The target sequence, as modelled: MSSLDKAVDYLRDHAGDYAVAEAQLVYMQELRKTVKAQLMKGFELQGFKTDAAQQREAYADAKYVQHLLALQQAVEQRERTRWLMIAAQARIEAEKANIYAGNRTDRAMR
The starting antibody, heavy and light variable domains: VH: EVKLLESGPGLVQPSQTLSLTCTVSGFSLTSYSVSWVRQPPGKGLEWIAAIVSRGLKGYNSALKSRLSINRDTSKSQVFLKMNSLQTEDTAIYFCTRGSSPIGFEYWGPGTMVTVSS VL: DIQMTQSPPSLSASLGDKVTITCQASQDIVNFFAWYQQKPGKAPRQLIRYASRLNLGTPSRFSGSGSGRDFSFSISNVASEDIASYYCLQTMMPFTFGAGTKLEIK

Computed backbone of the complex, before any changes:
């Protein structure tokens, strides 16, 4: 397989990884709101009657903190795949330049 | 090549503190999260703790009061301590690299810990 | 915490069979889900991530499907090297494994 073909396949494959990582990150960002709301409702049922009291308990709750750990990791995965796409594009540009230089050399020798 | 290798005491007595070390190579602890997972003989897998790339820590909620996870990034080592050992803590303890969206991609071979008088 | 209910706990199959293992999550986890194989005396190996994406090196006779709460793992054309325990994992924190499925060959 040519070096250009390998570079194009690489970009295609990393675009798919980026799409999954982006979708997962967006979902985790919105789910944070749901987790908070569910925790607040649980604390209301336990006798915390004000939004302020419910929010303080929700933000300190282990379930909320663990969601933030997962969200951080989802951000890292999205950024890792993003930078791999950038690297793949740079490889394609380098291969195009090599092919172009080779074509000029062949034409000059004719 | 990504590698993880656990080391520990093998045999410990009840009520003592377990100290395990995971030595990693092929990646930086500042770039990837590491978890501990245990498996009692003949039983299933149980996640117990993680330290994420930025140094934040997560614990299994049932075990949290007895656990401490730490790391030395310059030595590429992750440490697990578990206090107040009981016989039901007898298990193979695995060190693994993984993240929330992906799960655990790379595993050490595990180290057997037996808690017995 | 999210509970994972895996079934069956054990399976017996003939070579060449198709087998299916299921996991159910106690809440919607979309595709934050993976499948593991563990051969006796060895560390687990991740076969599938994102519920359905085969890891590099996973034979194509393995497949995963599902999203949300209900997940399925299948082995077509079961071979002797497939004797192992299989575990599902939900990958939203805190991590939880299913109880496992032991596959035996008749």
């Amino acid at each position: 397989m040519s070096s250009l073909d390998k570079a194009v396949d690489y970009l295609r494959d990393h675009a798919g990884d980026y799409a999954v990582a982006e979708a997962q990150l967006v979902y985790m960002q919105e789910l944070r709101k749901t987790v908070k709301a569910q925790l607040m409702k649980g604390f209301e049922l336990q006798g915390f009657k004000t939004d302020a009291a419910q929010q303080r308990e929700a933000y300190a709750d282990a379930k909320y903190v663990q969601h933030l750990l997962a969200l951080q990791q989802a951000v890292e995965q999205r950024e890792r795949t993003r930078w791999l796409m950038i690297a793949a594009q740079a490889r394609i540009e380098a291969e195009k330049a090599n092919i172009y230089a080779g074509n000029r050399t062949d034409r000059a020798m004719r | 090549e990504v590698k993880l290798l656990e080391s520990g005491p093998g045999l410990v007595q009840p009520s003592q503190t377990l100290s395990l070390t995971c030595t990693v190579s092929g990646f930086s602890l500042t770039s990837y999260s590491v978890s501990w997972v245990r498996q009692p003989p003949g039983k299933g897998l149980e996640w117990i703790a993680a330290i994420v790339s930025r140094g934040l820590k997560g614990y299994n909620s049932a075990l949290k009061s007895r656990l401490s996870i730490n790391r030395d990034t310059s030595k590429s080592q992750v440490f697990l301590k578990m206090n107040s050992l009981q016989t039901e803590d007898t298990a193979i303890y695995f060190c693994t690299r993984g993240s929330s969206p992906i799960g655990f991609e790379y595993w050490g071979p595990g180290t057997m810990v037996t808690v017995s008088s | 915490d999210i509970q994972m209910t895996q079934s069956p706990p054990s399976l017996s199959a003939s070579l060449g069979d198709k087998v299916t293992i299921t996991c159910q999550a106690s809440q919607d986890i979309v595709n934050f889900f993976a499948w593991y194989q563990q051969k006796p005396g060895k560390a687990p190996r991740q076969l599938i991530r994102y519920a359905s994406r085969l890891n590099l090196g996973t034979p194509s006779r393995f497949s995963g499907s599902g999203s949300g709460r209900d997940f399925s793992f299948s082995i077509s054309n079961v071979a002797s090297e497939d004797i192992a325990s299989y575990y599902c994992l939900q990958t939203m924190m805190p991590f939880t494994f299913g109880a496992g499925t032991k596959l035996e060959i008749k």

The target was the flagellar FliJ protein from an uncultured Caudovirales phage, possibly one domain of it. Everything here, structures and outcomes alike, came from a structure prediction model; nothing was measured at the bench. Residues were counted straight along each chain.

The site lay on helices, in two stretches of the target. The light chain mostly covered Gly16 to Leu31, reading Asp17, Val20, Gln24, Tyr27 and Met28. The heavy chain covered the stretch from Leu68 to Arg80, where greasy Leu69 sat among Gln72, Gln73, Glu76 and Gln77. So the surface was mixed: nonpolar patches, many glutamines and a few charges.

The first design carried four substitutions: heavy S31Q with light F32S, Y50I and P94Y. In the baseline, the starting antibody, heavy Ser31 gave a backbone hydrogen bond to target Arg80. Light Phe32 packed against Gln24, Tyr27 and Met28, light Tyr50 against Val20 and Gln24, and light Pro94 against Gln66. The predicted affinity showed a large loss. The model could not settle on a way of docking this antibody, so there were no new contacts to read. Losing two aromatic rings from the light chain may have contributed, but the four changes were not separated.

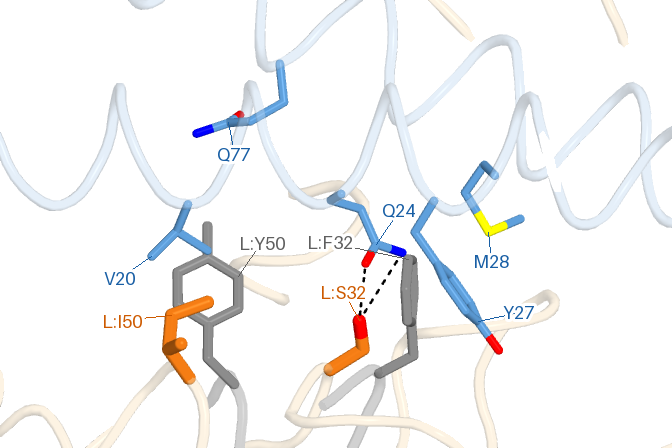
Light Y50I and F32S near target Val20, Gln24, Tyr27 and Met28, with old side chains in gray, new ones in orange and target residues in blue. Here and below, any dashes link polar atoms that lie close in one sampled model; the description keeps to bonds found in a majority of the models.

The next design, again from the starting antibody, combined heavy S31T and S100K with light D28A and F32Q. Heavy Ser100, in the third heavy loop, packed on Ala70 and Gln73 and made a backbone hydrogen bond to Gln73. Light Asp28 only grazed Tyr27. This variant was predicted to be a much weaker binder than the baseline, and its docking was again unresolved. Polar Gln32 was probably a poor stand-in for a ring among Tyr27 and Met28, though it shared the blame with three others.

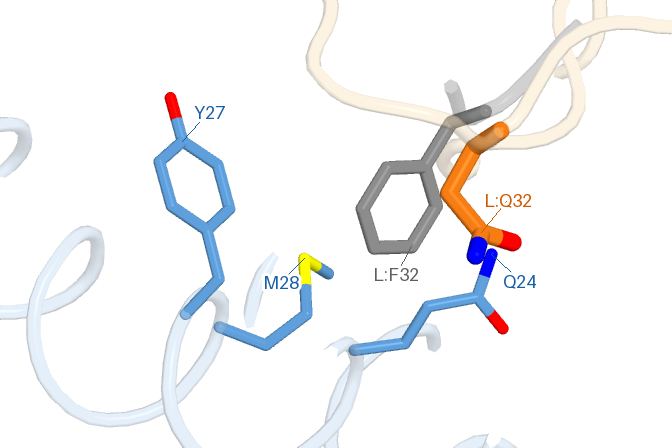
Light F32Q laid onto the earlier design's pose, beside target Gln24, Tyr27 and Met28.

Then came a single substitution, heavy V52N. Val52, in the second heavy loop, packed on Leu69 and Gln73. Relative to the starting antibody, predicted binding deteriorated badly, with no trustworthy placement. The likely reason is that a polar amide replaced a nonpolar side chain next to Leu69.

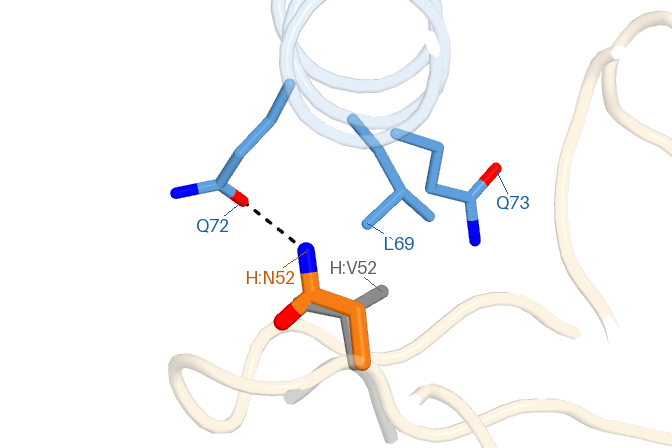
Heavy V52N beside target Leu69, Gln72 and Gln73.

Light F32Y was also tested alone, on the same baseline. It kept the ring that packed on Gln24, Tyr27 and Met28 and added only a hydroxyl. On the target it was a probable impairment, and a large one by prediction. The model lost its grip on the pose. The added polar group may have been unwelcome in this packed spot, so aromaticity by itself did not seem to be enough.

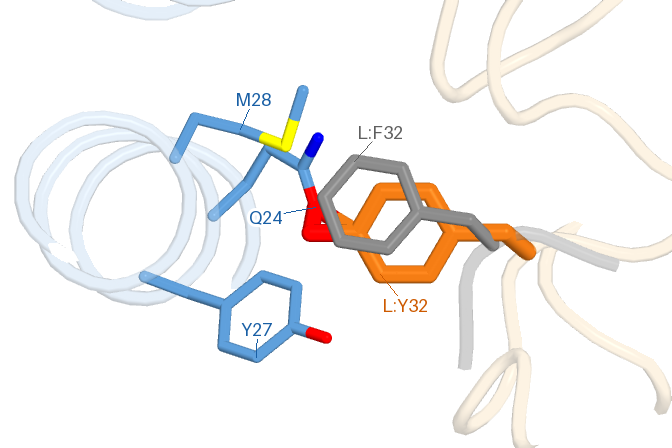
Light F32Y beside target Gln24, Tyr27 and Met28.

Heavy S53Y was the next single change. Ser53, small and polar in the second heavy loop, hydrogen-bonded to Glu76. Predicted binding strength seemed far lower than for the starting antibody, with no dependable docking. Tyrosine also has a hydroxyl, so bulk is the likelier problem than lost polarity.

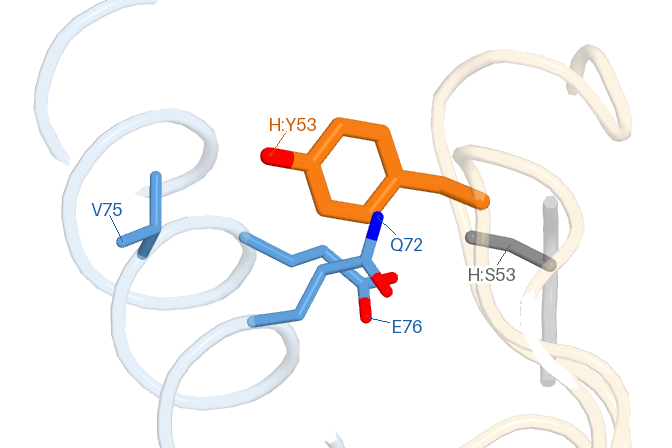
Heavy S53Y beside target Gln72, Val75 and Glu76.

The following design put heavy R54H and S100N together with light F32N and R53H. Heavy Arg54 packed on Gln72, and light Arg53 formed a salt bridge with Asp17. The predicted affinity again showed a large loss, and the model offered no clear arrangement. Histidine carries a positive charge less reliably than arginine, which may have weakened the pairing with Asp17, but Phe32 had gone as well.

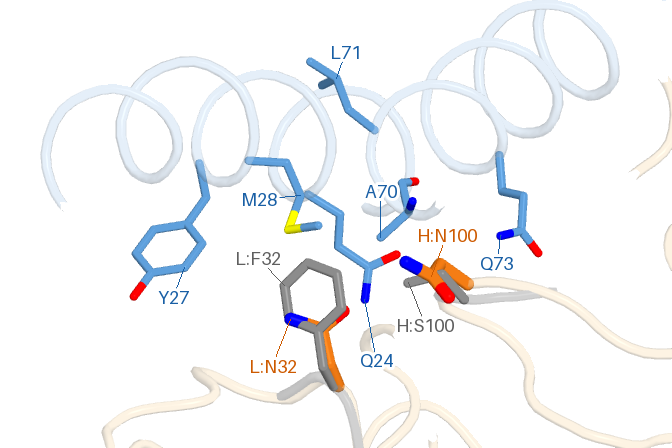
Heavy S100N and light F32N laid onto the earlier design's pose, near target Gln24, Tyr27, Met28, Ala70 and Gln73.

Next, heavy Y32F, R54K and K57R were joined by light F32T. Heavy Tyr32 packed on Arg80, while heavy Lys57 hardly met Leu69. The model predicted a far weaker binder than the starting antibody, in no definite pose. The three heavy changes were conservative, so the small, polar threonine is the natural suspect, though not a proven one.

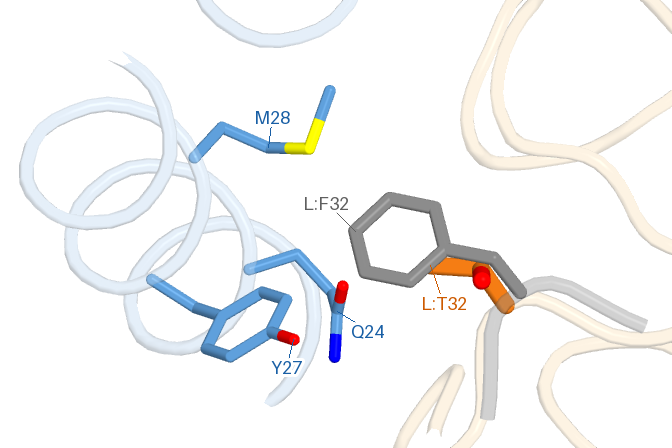
Light F32T beside target Gln24, Tyr27 and Met28.

Another group paired heavy Y32D with light D28V, F32W and Y50W. This put tryptophan in both main aromatic positions of the light chain and an acid opposite Arg80. Relative to the same baseline, predicted binding deteriorated strongly, and the docking was uncertain. Tryptophan is larger than either residue it replaced, so crowding is plausible, but the group could not show which change did the harm.

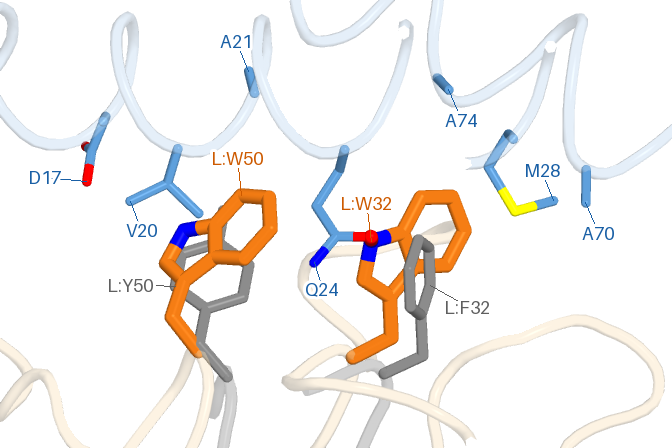
Light F32W and Y50W near target Asp17, Val20, Gln24 and Ala70.

Heavy S99N was tried alone. Ser99, in the third heavy loop, packed on Gln73 and did nothing more. On the target this was a probable improvement, and by prediction a large one, so S99N became the new baseline. Asn99 still packed on Gln73 and now hydrogen-bonded to Glu76 and Gln77. Heavy Ser33 also gained hydrogen bonds to Glu76, while the backbone bond from Ser31 to Arg80 disappeared. The longer, polar amide probably suited this polar stretch of the target.

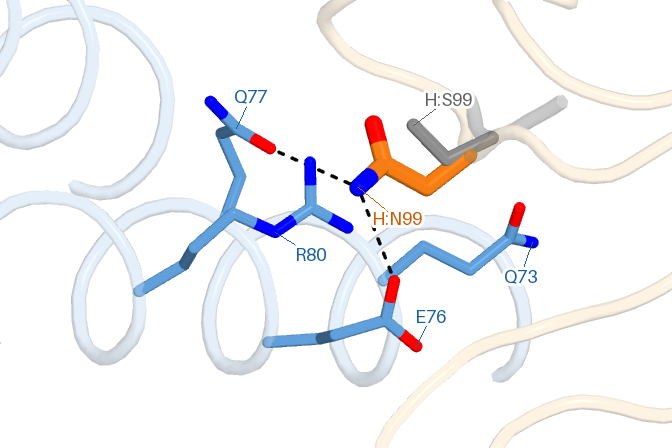
Heavy S99N beside target Gln73, Glu76, Gln77 and Arg80.

On that baseline, heavy Y32D and S53Q were combined with light M92F and P94F. Light Met92, in the third light loop, now packed on Tyr27 alone. Predicted binding strength seemed far lower than for the S99N baseline, and the pose fell apart. An acid in place of Tyr32 could have lost useful packing on Arg80, but nothing here isolated it.

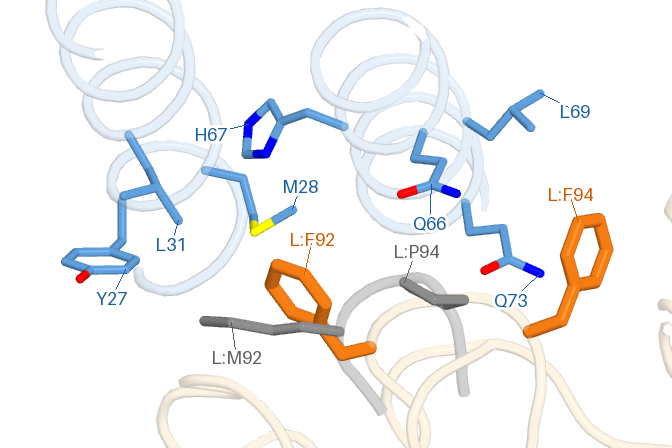
Light M92F and P94F near target Tyr27, Met28, Leu31, Gln66 and Leu69.

The next group was heavy S100E and P101L with light D28Y and Y50H. Heavy Pro101 packed on Gln73, Ala74 and Gln77. The predicted affinity fell by a large margin, with no convincing docking. A charged glutamate beside Ala70 is one possible cause among four.

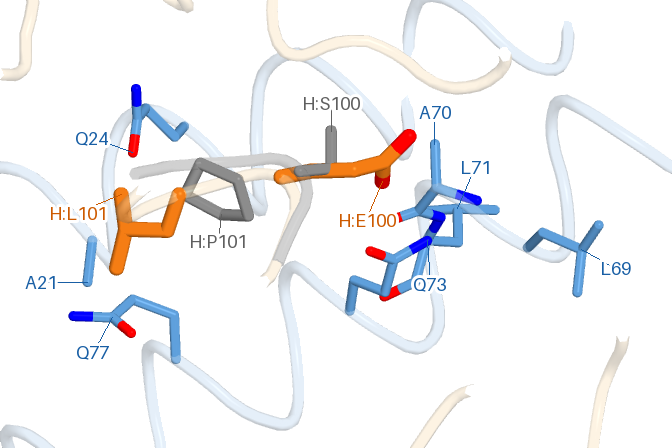
Heavy P101L and S100E laid onto the earlier design's pose, near target Gln24, Ala70, Gln73 and Gln77.

Heavy V52N then returned alone, now alongside Asn99. Val52 was still packing on Leu69 and Gln73. The variant was predicted to be a much weaker binder than the S99N baseline. This time the pose was readable: Asn52 kept Leu69 and hydrogen-bonded to Gln72. However, heavy Ser33 and Asn99 both lost their hydrogen bonds to Glu76, with Ser33 turning to Gln73. The new bond probably did not repay those losses.

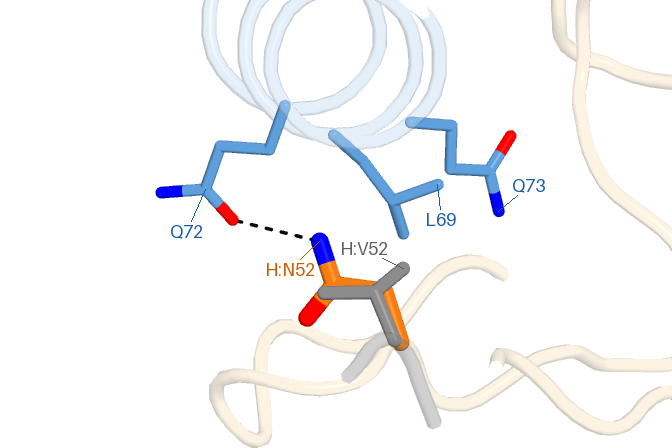
Heavy V52N, in the background of Asn99, beside target Leu69, Gln72 and Gln73.

After that came heavy K57F and N99T with light M92F and M93I. Asn99 held its bonds to Glu76 and Gln77, and light Met93 packed on Leu69 and Ala70. Relative to the S99N baseline, predicted binding deteriorated greatly, and the interface could not be placed. Threonine lacks asparagine's amide, which may have mattered, but two methionines had changed too.

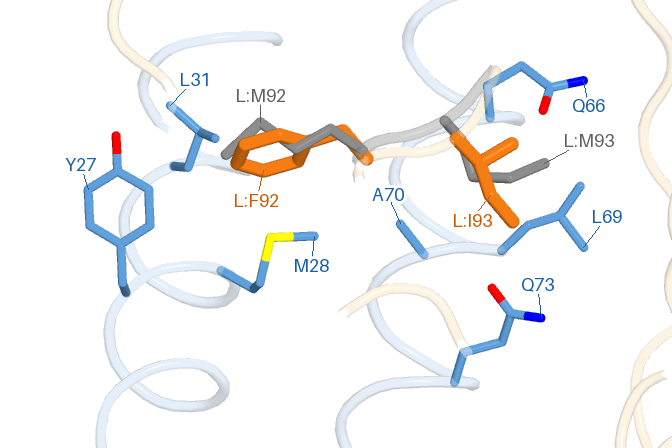
Light M93I and M92F near target Tyr27, Leu31, Gln66, Leu69 and Ala70.

Four heavy substitutions followed: S31H, Y32W, Y59W and S100V. In this baseline Ser31 only brushed Glu76, and Tyr59 only brushed Gln66. On the target the set was a probable wash, predicted to be about level, so the S99N baseline stayed. Trp32 still packed on Arg80, and Val100 kept its packing and its backbone bond to Gln73. Ser33 lost its bonds to Glu76, while Pro101 gained packing on Gln24. Gains and losses may have roughly cancelled.

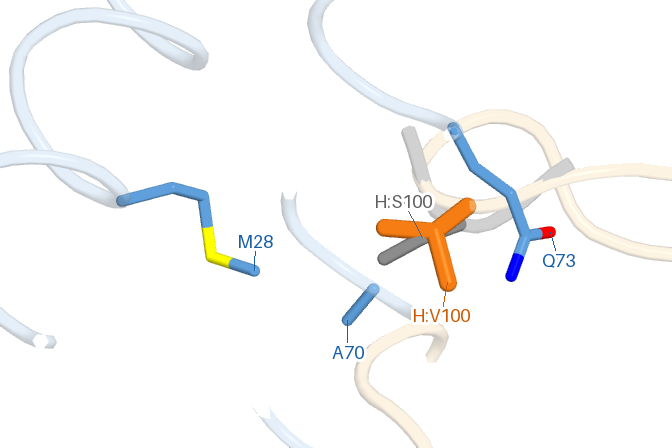
Heavy S100V beside target Met28, Ala70 and Gln73.

Heavy V52N appeared once more, this time with light V30W, T91S and F95Y. Light Val30 packed on Tyr27, Thr91 had no steady contact with the target, and Phe95 scarcely reached Gln73. Predicted binding strength seemed higher than for the S99N baseline, a plain gain, and all four changes were carried forward. Asn52 hydrogen-bonded to Gln72 and to the backbone of Leu69. Trp30 spread over Ala23, Gln24 and Tyr27, and Tyr95 hydrogen-bonded to Gln73. The bonds from Ser33 and Asn99 to Glu76 were lost again, so the light-chain changes probably made up for them, as a group.

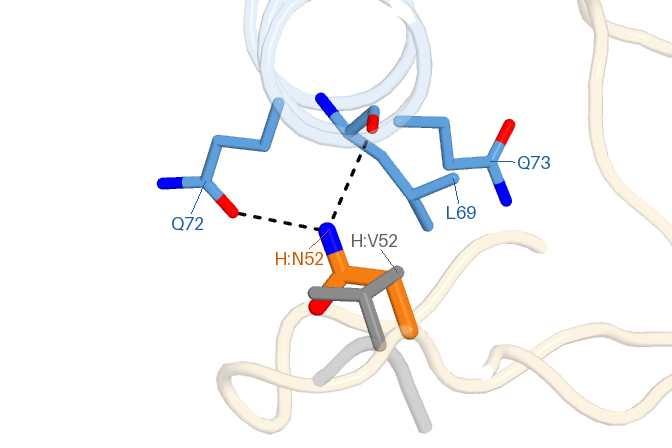
Heavy V52N, made together with three light-chain changes, beside target Leu69, Gln72 and Gln73.

Last came light Y50F, alone on this newest baseline. It removed one hydroxyl from a ring packed on Val20 and Gln24. The predicted affinity showed a large loss, and the docking was no longer clear. The listed contacts were only packing, so they do not explain why the hydroxyl mattered.

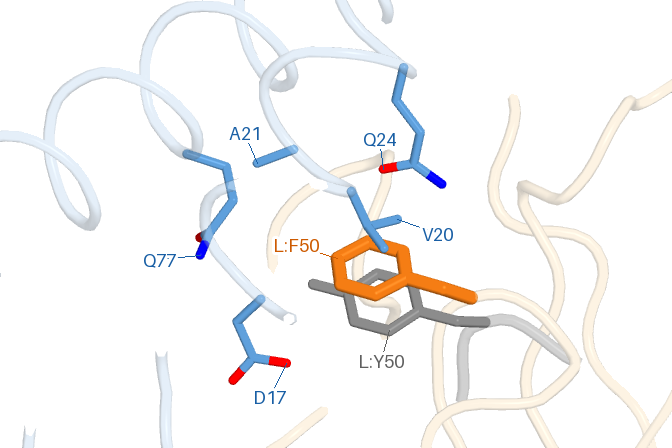
Light Y50F beside target Asp17, Val20, Ala21 and Gln24.

The overall best was therefore the starting antibody with heavy V52N and S99N and light V30W, T91S and F95Y. It was predicted to be far better than the start, with moderate confidence in its interface: VH: EVKLLESGPGLVQPSQTLSLTCTVSGFSLTSYSVSWVRQPPGKGLEWIAAINSRGLKGYNSALKSRLSINRDTSKSQVFLKMNSLQTEDTAIYFCTRGNSPIGFEYWGPGTMVTVSS VL: DIQMTQSPPSLSASLGDKVTITCQASQDIWNFFAWYQQKPGKAPRQLIRYASRLNLGTPSRFSGSGSGRDFSFSISNVASEDIASYYCLQSMMPYTFGAGTKLEIK

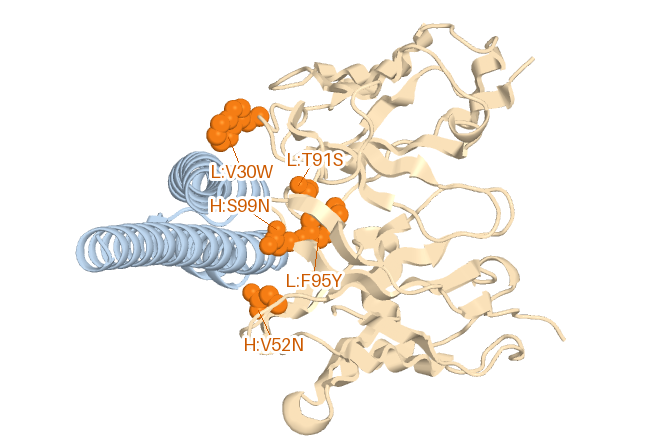
The whole final complex, target in pale blue and binder in pale orange, with the side chains that differ from the start as orange spheres.

So what did this target want, as far as the predictions go? They favored a light chain with phenylalanine at 32 and tyrosine at 50. Tyrosine at 32 and phenylalanine at 50 each failed alone, and every other replacement there failed in company. A broad aromatic at light 30 and a tyrosine at light 95 looked helpful, but only as part of a group. Light Arg53 offered a charge to Asp17 and is best left alone, though histidine there was never tested by itself.

On the heavy chain, the predictions favored asparagine at 99, facing the glutamines, and a small serine at 53, near Glu76. Position 52 depended on its surroundings: asparagine failed alone twice, yet belonged to the winning group. At 100, valine was tolerated within a group, while groups containing lysine, asparagine or glutamate failed. At 32, a group with tryptophan held level, while groups with aspartate or phenylalanine did not. The things to avoid, then, are polar swaps or added bulk at light 32, bulk at heavy 53, and any trimming of light Tyr50.